The target is a J domain-containing protein from Methanocorpusculaceae, possibly a single domain of it: MIEEMTKERAYAILGLPINADFSTTSRAFRDLRDKYHPDTNPRMRREYTEVIAAFEYLQRMFSA

The starting binder is an antibody Fv: VH: QVKLVESGGGVVQPGRSLRLSCEASGFTFSSSEMHWVRQAPGKGLEWVAVINYGGSEKYYADSVKGRFTISRDNSKNTVFMQMDSLRAEDTAVYYCHRLEWDWYVDYYYWGQGTLVTVSS VL: DIQMTQSPSTLSASVGDRVTITCRASQSISKYLAWYQQKAGKAPKLLIYKASTLHSGVPSRFSGSGSETDFTLTISSLQPDDVATYYCQQDDSLPLTFGQGTKVEIK

Predicted structure:
């Protein structure tokens, strides 16, 4: 499963509308990171990896 | 080792301006969210401003909106705060504050602060 | 804005006492509450984040609990080094907001 990350997909993974501001985006990421953390939810590794990839994509966008 | 070092504080008369700087080291500054927090003498902590990684989004407390401007120069690992139209109630120690999180941990770091005194 | 109400404002106790400080948020902040210790002339020092996670290097006599709106910092056995002012901070949303502080003194 190699699906290219897009802006639209990244916001959807974080459960946010497109173009949510950085504060909203980073806090949604933290909530989902903690929800899917492998130390407490080992069966949610795919979701954990997706949330990280989504945020890293948007973080680069906010840095541009 | 993470370090945040503020500078630029001093004594000024009301209506004047000051520019604060915070030099950062020990982390990837260009991918970090940076804040200013102040503390009036003998009082509690008050959040002042935040700037995102690239500097395109900035938010301010109502008490300083229109007078203070946060900015950053990622090539110098420095965040700034331009403080215009200073008032006596702006007298405080100003802290540079890193509050952010990565894939694993949260970061809560503070500088040692720089004192701004606004008096006649 | 989320108001943080901290109590008590001042607390005086003996060495070895169990000390409890509370912080109440005006709306749910989930678990996104930090506790700081501040000594005169110094920057705040992180004790606990995410309500109950002890920061590295902080003595185990400090602990935090709570979620949503009601949070507690506990010092299981007060030591002379614990004389300070303590603050809670919500970091769930902007603006970041702080409790007004609790000054802890030794009798």
């Amino acid at each position: 499963m190699i699906e290219e990350m897009t802006k639209e997909r990244a916001y959807a993974i974080l459960g946010l509308p497109i173009n949510a501001d950085f504060s909203t985006t980073s806090r949604a990421f933290r909530d989902l990171r903690d929800k899917y953390h492998p130390d407490t939810n080992p069966r949610m590794r795919r979701e954990y990896t997706e949330v990280i990839a989504a945020f890293e994509y948007l973080q680069r966008m906010f840095s541009a | 080792q993470v370090k945040l070092v503020e500078s630029g504080g001093g004594v000024v008369q009301p209506g004047r301006s000051l520019r604060l700087s915070c030099e950062a080291s020990g982390f990837t500054f260009s991918s970090s969210e940076m804040h200013w927090v102040r503390q009036a003498p003998g009082k509690g902590l008050e959040w002042v401003a935040v700037i995102n990684y690239g500097g395109s989004e900035k938010y301010y407390a109502d008490s300083v909106k229109g007078r203070f401007t946060i900015s950053r120069d990622n090539s110098k690992n420095t965040v700034f705060m331009q403080m215009d139209s200073l008032r006596a109630e702006d007298t405080a120690v100003y802290y540079c504050h890193r509050l952010e999180w990565d894939w694993y941990v949260d970061y809560y770091y503070w500088g040692q602060g720089t004192l701004v005194t606004v008096s006649s | 804005d989320i108001q943080m109400t901290q109590s008590p404002s001042t607390l005086s106790a003996s060495v070895g006492d169990r000390v409890t400080i509370t912080c109440r948020a005006s709306q749910s902040i989930s678990k996104y509450l930090a506790w700081y210790q501040q000594k005169a002339g110094k920057a705040p020092k992180l004790l606990i984040y995410k309500a109950s996670t002890l920061h590295s290097g902080v003595p185990s006599r400090f602990s935090g609990s709570g979620s949503e709106t009601d949070f507690t910092l506990t010092i299981s056995s007060l030591q002379p080094d614990d004389v300070a002012t303590y603050y809670c901070q919500q970091d769930d949303s902007l603006p970041l907001t702080f409790g007004q502080g609790t000054k802890v003194e030794i009798k």

The site is mostly helical. Target Phe22, Phe29, Ile52 and Phe62 offer nonpolar surface, beside a charged stretch containing Arg27, Arg30, Asp31, Arg33 and Asp34. The heavy-chain CDR-H1 and CDR-H2 loops lie near Phe22 and Phe62, while CDR-H3 and the light-chain loops meet the charged stretch. Numbering is sequential along each chain.

All structures and binding outcomes here are predictions from a modeled interface, not measurements. Each step is compared with the parent sequence, the best design up to that point.

## Step 1: Heavy-chain 103

Heavy-chain Trp103Glu is predicted to destabilize the complex severely. In the parent, this CDR-H3 tryptophan rests against target Ile52, and its backbone hydrogen-bonds to target Tyr48. The variant cannot be placed reliably on the target, plausibly because a carboxylate is a poor replacement for a large ring on nonpolar surface.

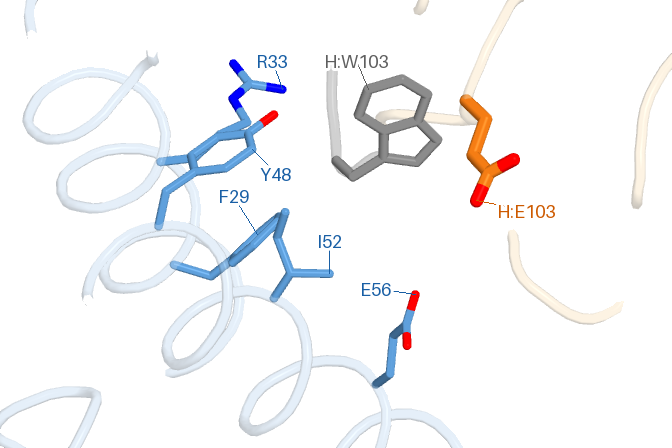
Heavy-chain Trp103Glu overlaid on the parent pose near Tyr48 and Ile52, with the old side chain gray, the new one orange and target residues blue. The close-ups each come from a single predicted structure, whose polar contacts are dashed; only those that persist from model to model count as bonds in the text.

## Step 2: Heavy-chain 104 and 106

Heavy-chain Tyr104Phe/Asp106Ser is predicted to be highly damaging. In the parent's CDR-H3, Tyr104 lies against target His37, and Asp106 forms salt bridges with target Arg30 and Arg33. No dependable binding mode emerges for the variant. Losing the charge is a likely cause, though the missing tyrosine hydroxyl may contribute.

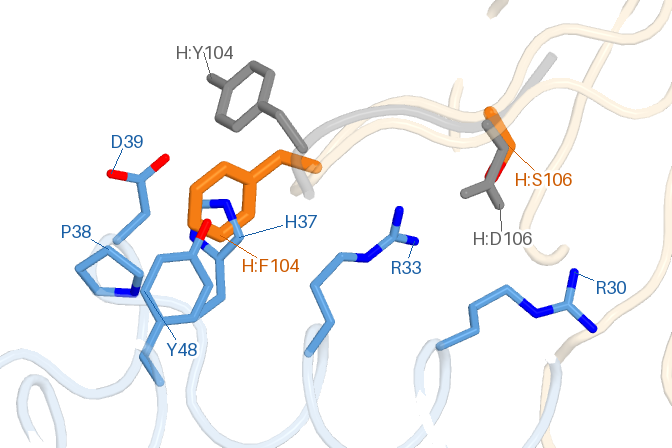
Heavy-chain Tyr104Phe/Asp106Ser overlaid on the parent pose, with target Arg30, Arg33, His37 and Asp39.

## Step 3: Heavy-chain 30

Heavy-chain Ser30Thr is predicted to be tolerated, with no clear gain. Either side chain at this CDR-H1 position only grazes target Ser63, so the added methyl group probably has little to act on. The parent keeps serine.

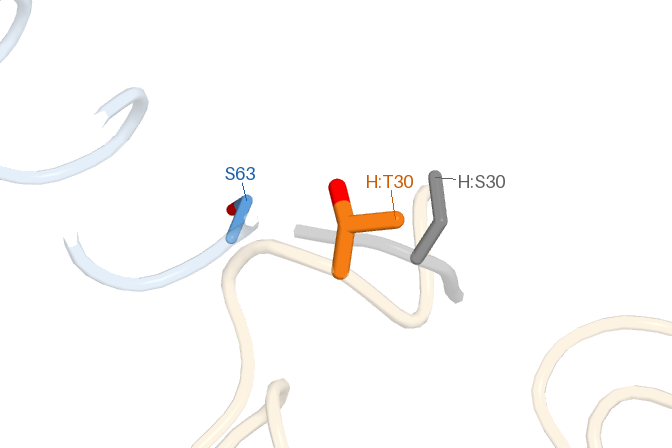
Heavy-chain Ser30Thr beside target Ser63.

## Step 4: Heavy-chain 105

Heavy-chain Val105Asn is predicted to stabilize the complex. The CDR-H3 valine hardly reaches target Arg33, whereas the asparagine hydrogen-bonds to it through the backbone. Neighboring Tyr104 gains a backbone hydrogen bond to target His37 and contact with Asp39, although some heavy-chain packing on target Phe22 and Gln59 is lost. Because these new bonds use the main chain, asparagine may act by adjusting the loop's conformation. This variant becomes the parent sequence.

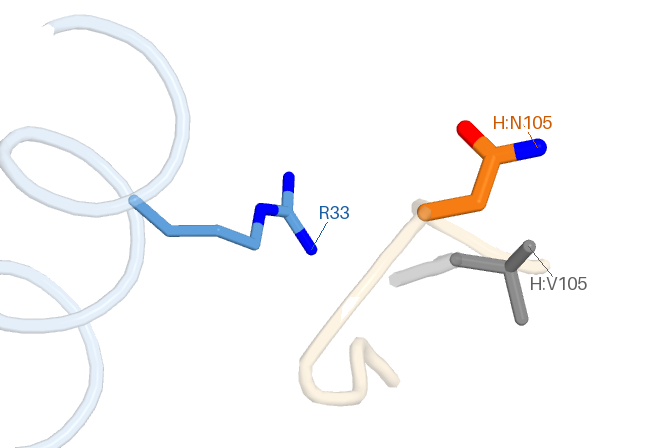
Heavy-chain Val105Asn beside target Arg33.

## Step 5: Light-chain 91

Light-chain Asp91Leu is predicted to destabilize the complex strongly. This CDR-L3 position keeps its backbone hydrogen bond to target Arg30 but loses the salt bridge with it. Heavy-chain Glu33 also loses a salt bridge with target Arg27. The arginines seem to need compensating charge, which leucine cannot supply.

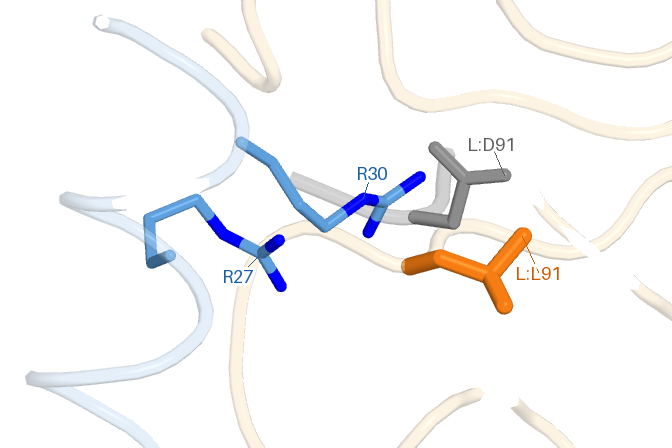
Light-chain Asp91Leu with target Arg27 and Arg30.

## Step 6: Heavy-chain 33

Although chemically conservative, heavy-chain Glu33Asp is predicted to be very damaging. The CDR-H1 glutamate pairs with target Arg27, but aspartate makes no persistent target contact. Heavy-chain Glu57 also loses contacts with target Asp21 and Phe22, and new light-chain salt bridges do not compensate. Shorter by a methylene group, aspartate probably has the charge without the reach.

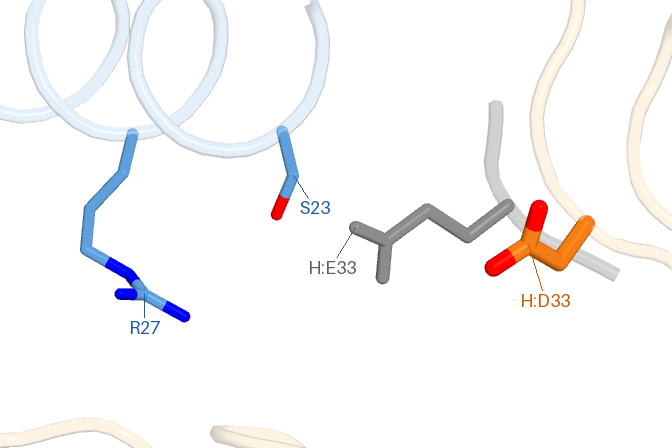
Heavy-chain Glu33Asp with target Ser23 and Arg27.

## Step 7: Heavy-chain 53 and 106

A large destabilization is predicted for heavy-chain Tyr53His/Asp106Tyr. The parent's Tyr53, in CDR-H2, contacts target Ser63, while Asp106 pairs with target Arg30 and Arg33. The model finds no convincing placement for the variant. Tyrosine adds bulk and removes charge beside the arginines, but its effect cannot be separated from that of the histidine.

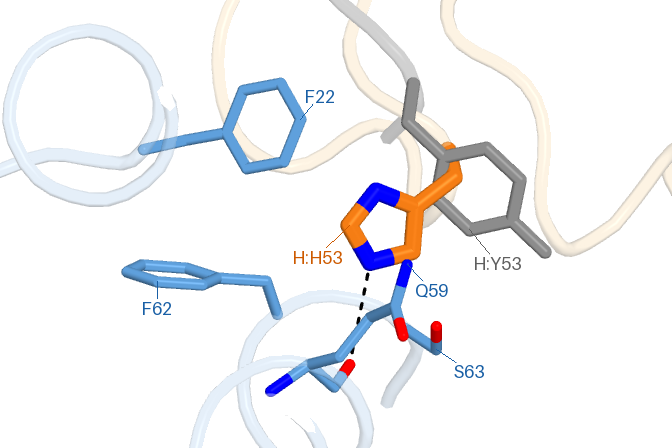
Heavy-chain Tyr53His with target Phe22, Gln59, Phe62 and Ser63.

## Step 8: Heavy-chain 52 and 101

Heavy-chain Asn52Gly/Trp101Phe is predicted to be advantageous. In CDR-H3, phenylalanine preserves tryptophan's packing against target Ser26, Arg27, Phe29 and Arg30, while giving up hydrogen bonding to Ser26. In CDR-H2, glycine gives up most of asparagine's contact with target Phe22. Meanwhile heavy-chain Glu33 regains contact with Phe22, and heavy-chain Ser31 and Tyr53 engage target Gln59. Smaller residues may let the loops settle better, though this step alone cannot assign the credit. Both substitutions enter the parent sequence.

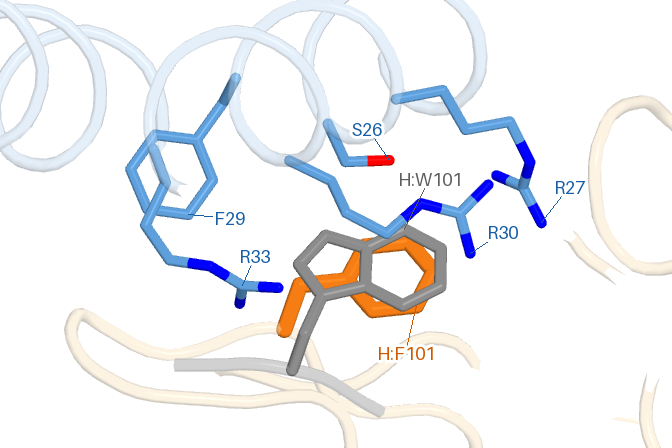
Heavy-chain Trp101Phe with target Ser26, Arg27, Phe29 and Arg30.

## Step 9: Heavy-chain 102 and 106

Heavy-chain Asp102Val/Asp106Arg is predicted to be severely damaging. The parent's Asp102 backbone hydrogen-bonds to target Arg33, and Asp106 pairs with Arg30 and Arg33. The variant has no reliable docked structure. Removing both CDR-H3 acids and adding a positive charge probably turns attraction into repulsion.

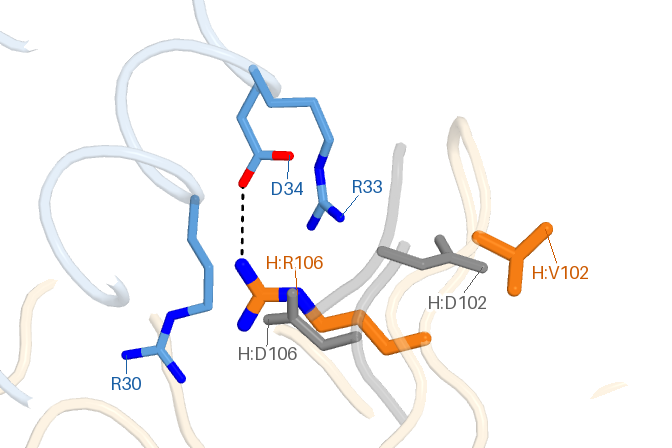
Heavy-chain Asp102Val/Asp106Arg with target Arg30, Arg33 and Asp34.

## Step 10: Heavy-chain 31

Heavy-chain Ser31Arg is predicted to leave stability essentially unchanged. The backbone hydrogen bond from CDR-H1 to target Gln59 persists, and arginine adds side-chain contact with the same residue. That contact may be too peripheral to matter. Serine stays in the parent.

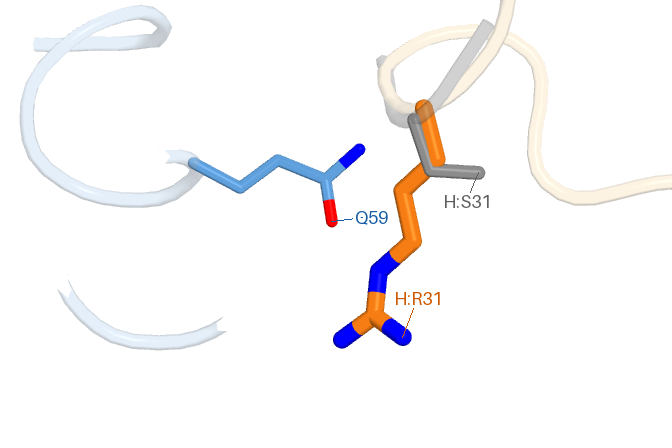
Heavy-chain Ser31Arg beside target Gln59.

## Step 11: Heavy-chain 101

The reversion heavy-chain Phe101Trp is predicted to destabilize the complex. Tryptophan covers the same target residues and restores a hydrogen bond to the Ser26 backbone, so the contacts do not explain the loss. The smaller ring may simply fit better. This isolates a predicted benefit of Phe101 when Gly52 is present, and phenylalanine is retained.

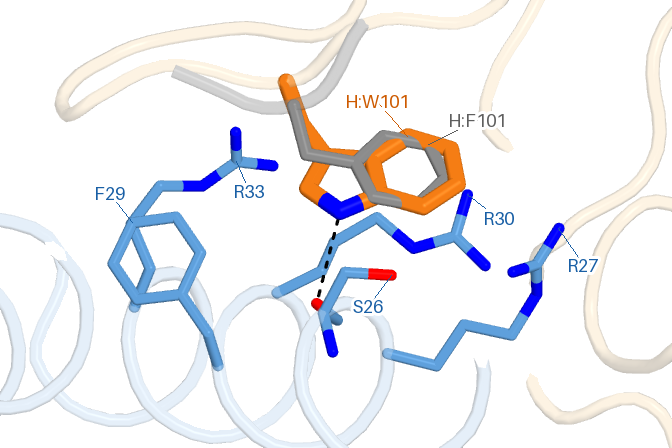
Heavy-chain Phe101Trp with target Ser26, Arg27, Phe29 and Arg30.

## Step 12: Heavy-chain 50

Heavy-chain Val50Ile is predicted to be highly damaging. The CDR-H2 valine only brushes target Phe22, and isoleucine makes no lasting contact. Heavy-chain Tyr59 also loses its packing on Phe22, suggesting that the extra carbon disturbs the residues arranged around that ring.

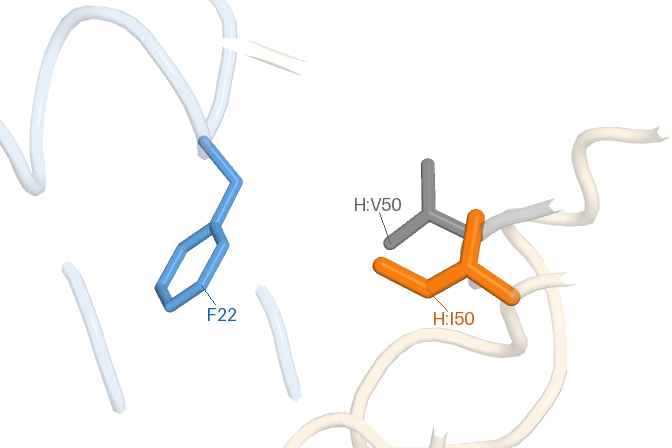
Heavy-chain Val50Ile near target Phe22.

## Step 13: Heavy-chain 33 and light-chain 32

Combining heavy-chain Glu33Trp/light-chain Tyr32Thr is predicted to destabilize the complex greatly. Glu33 contacts target Phe22 and pairs with Arg27. Tyr32, in CDR-L1, lies against target Arg30 and Asp31 and hydrogen-bonds to the latter. The variant yields no trustworthy pose. Tryptophan lacks the charge and threonine the broad ring, so either could be responsible.

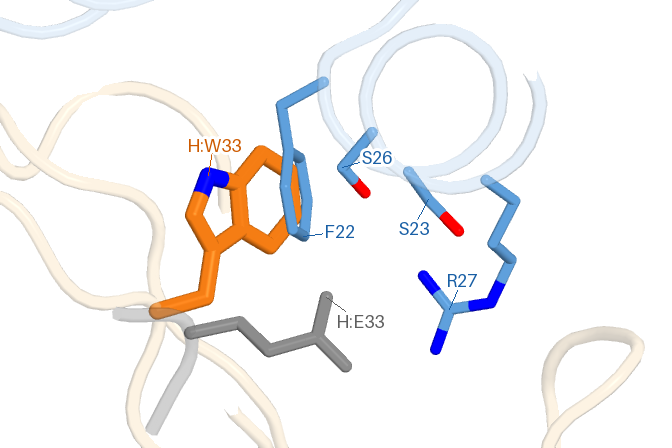
Heavy-chain Glu33Trp overlaid on the parent pose, with target Phe22, Ser23, Ser26 and Arg27.

## Step 14: Heavy-chain 52 and 106

Heavy-chain Gly52Glu/Asp106Thr is predicted to do major damage. Threonine offers only a hydrogen bond to target Arg33 in place of the salt bridges with Arg30 and Arg33. Glutamate reaches target Ser23, but heavy-chain Glu33 and Tyr59 lose their packing on target Phe22. Weaker charge pairing and crowding near Phe22 may both contribute.

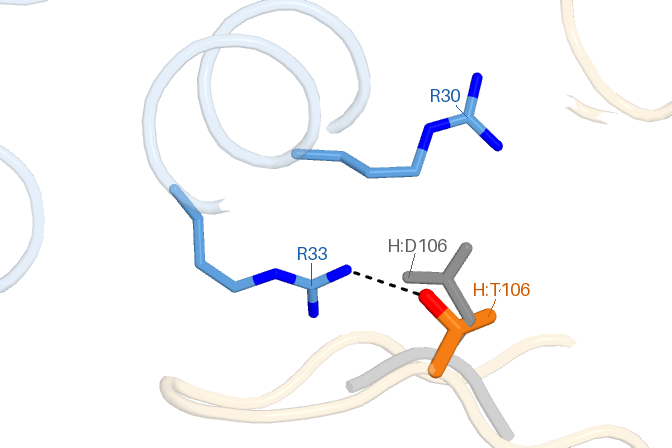
Heavy-chain Asp106Thr with target Arg30 and Arg33.

## Step 15: Heavy-chain 105 and light-chain 94

Strong destabilization is predicted for heavy-chain Asn105Trp/light-chain Leu94His. Tryptophan keeps the backbone hydrogen bond to target Arg33. In CDR-L3, histidine retains leucine's contact with target Ser23, adds a hydrogen bond to it and reaches Phe22. However, heavy-chain Phe101, Tyr104 and Asp106 lose contacts with target Arg27, His37 and Arg30, respectively. A disturbed CDR-H3 may outweigh the local gains.

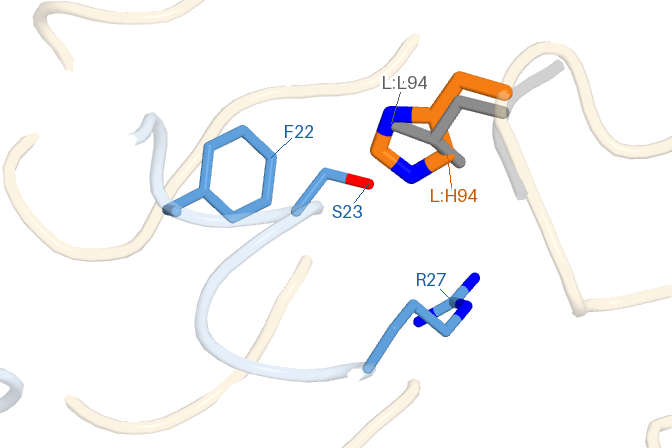
Light-chain Leu94His with target Phe22, Ser23 and Arg27.

## Step 16: Heavy-chain 102 and light-chain 32

Heavy-chain Asp102Thr/light-chain Tyr32Arg is predicted to be very damaging. Threonine preserves the backbone hydrogen bond to target Arg33. Arginine replaces tyrosine's hydrogen bond to target Asp31 with a salt bridge, but brings positive charge close to Arg30, which loses its salt bridge with heavy-chain Asp106. Repulsion is a plausible cause, though the threonine may share responsibility.

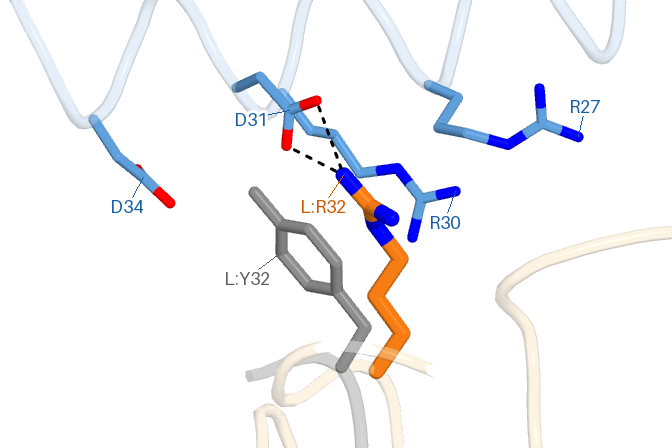
Light-chain Tyr32Arg with target Arg30, Asp31 and Asp34.

## Step 17: Heavy-chain 57 and 106

Heavy-chain Glu57Gly/Asp106Glu is predicted to destabilize the complex markedly. Glycine removes a CDR-H2 charge near target Asp21, but also sacrifices packing there and on Phe22, along with a hydrogen bond to the Phe22 backbone. Glu106 still pairs with target Arg30 and Arg33, yet approaches the like-charged Asp34, and heavy-chain Phe101 and Tyr104 lose contacts. Keeping these salt bridges is evidently insufficient, and either substitution could be at fault.

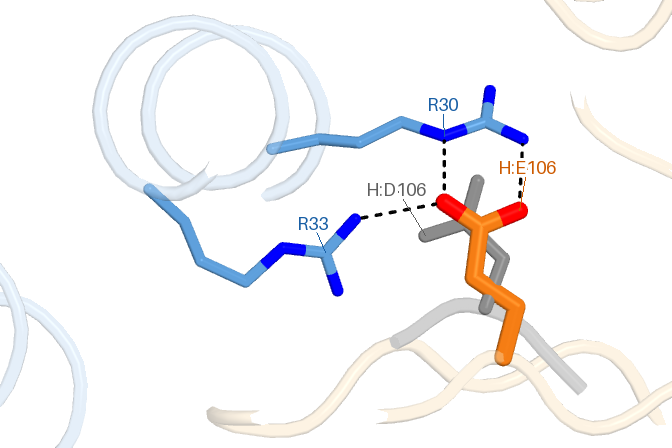
Heavy-chain Asp106Glu with target Arg30 and Arg33.

## Step 18: Heavy-chain 59 and 104

Heavy-chain Tyr59Phe/Tyr104Leu is predicted to be tolerated, without improvement. In CDR-H2, phenylalanine keeps the contact with target Phe22 and trades a hydrogen bond to Asp21 for packing. Leucine loses Tyr104's interactions with target His37 and Asp39, and heavy-chain Asp106 loses its salt bridge with Arg30. The contacts do not explain why these losses cost so little. The parent is retained.

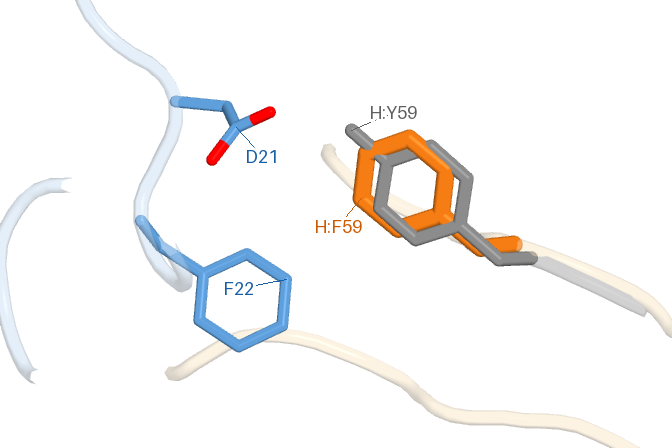
Heavy-chain Tyr59Phe with target Asp21 and Phe22.

## The resulting design

The best design, from step 8, carries heavy-chain Asn52Gly/Trp101Phe/Val105Asn and an unchanged light chain. Its interface is modeled with confidence, and it is predicted to form a much more stable complex than the starting Fv.

Its sequence is: VH: QVKLVESGGGVVQPGRSLRLSCEASGFTFSSSEMHWVRQAPGKGLEWVAVIGYGGSEKYYADSVKGRFTISRDNSKNTVFMQMDSLRAEDTAVYYCHRLEFDWYNDYYYWGQGTLVTVSS VL: DIQMTQSPSTLSASVGDRVTITCRASQSISKYLAWYQQKAGKAPKLLIYKASTLHSGVPSRFSGSGSETDFTLTISSLQPDDVATYYCQQDDSLPLTFGQGTKVEIK

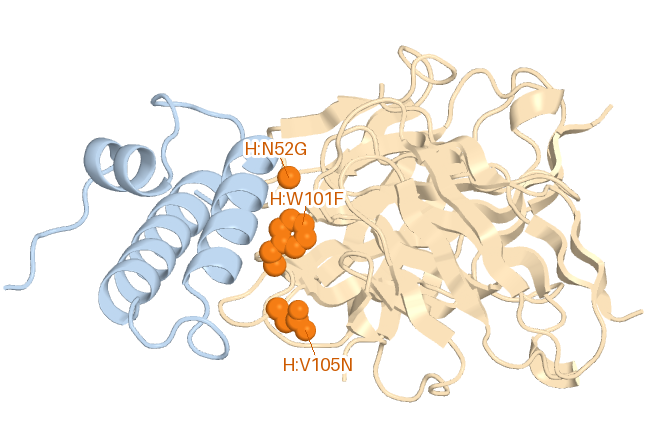
The final complex, with the target pale blue, the binder pale orange and the side chains that differ from the start as orange spheres.

Against this target, the predictions favor acidic side chains facing the arginines: heavy-chain Glu33, with its full length, for Arg27, and light-chain Asp91 for Arg30. Heavy-chain Asp106 pairs with Arg30 and Arg33 and is best kept, although it was never changed alone. The same caution applies to light-chain Tyr32, which spans Arg30 and Asp31.

In CDR-H3, the predictions favor tryptophan at 103 against target Ile52, phenylalanine over tryptophan at 101 against the helix around Phe29, and asparagine over valine at 105. Around target Phe22, they favor a compact Val50 and an aromatic ring at heavy-chain 59, and they accommodate Gly52. Heavy-chain 30, 31 and 104 appear more permissive.

The changes to avoid are added positive charge near the arginines, loss or shortening of their acidic partners, an acid at heavy-chain 103 and extra bulk at heavy-chain 50. A new contact is not enough to improve predicted binding, so each substitution should also be judged by what it displaces.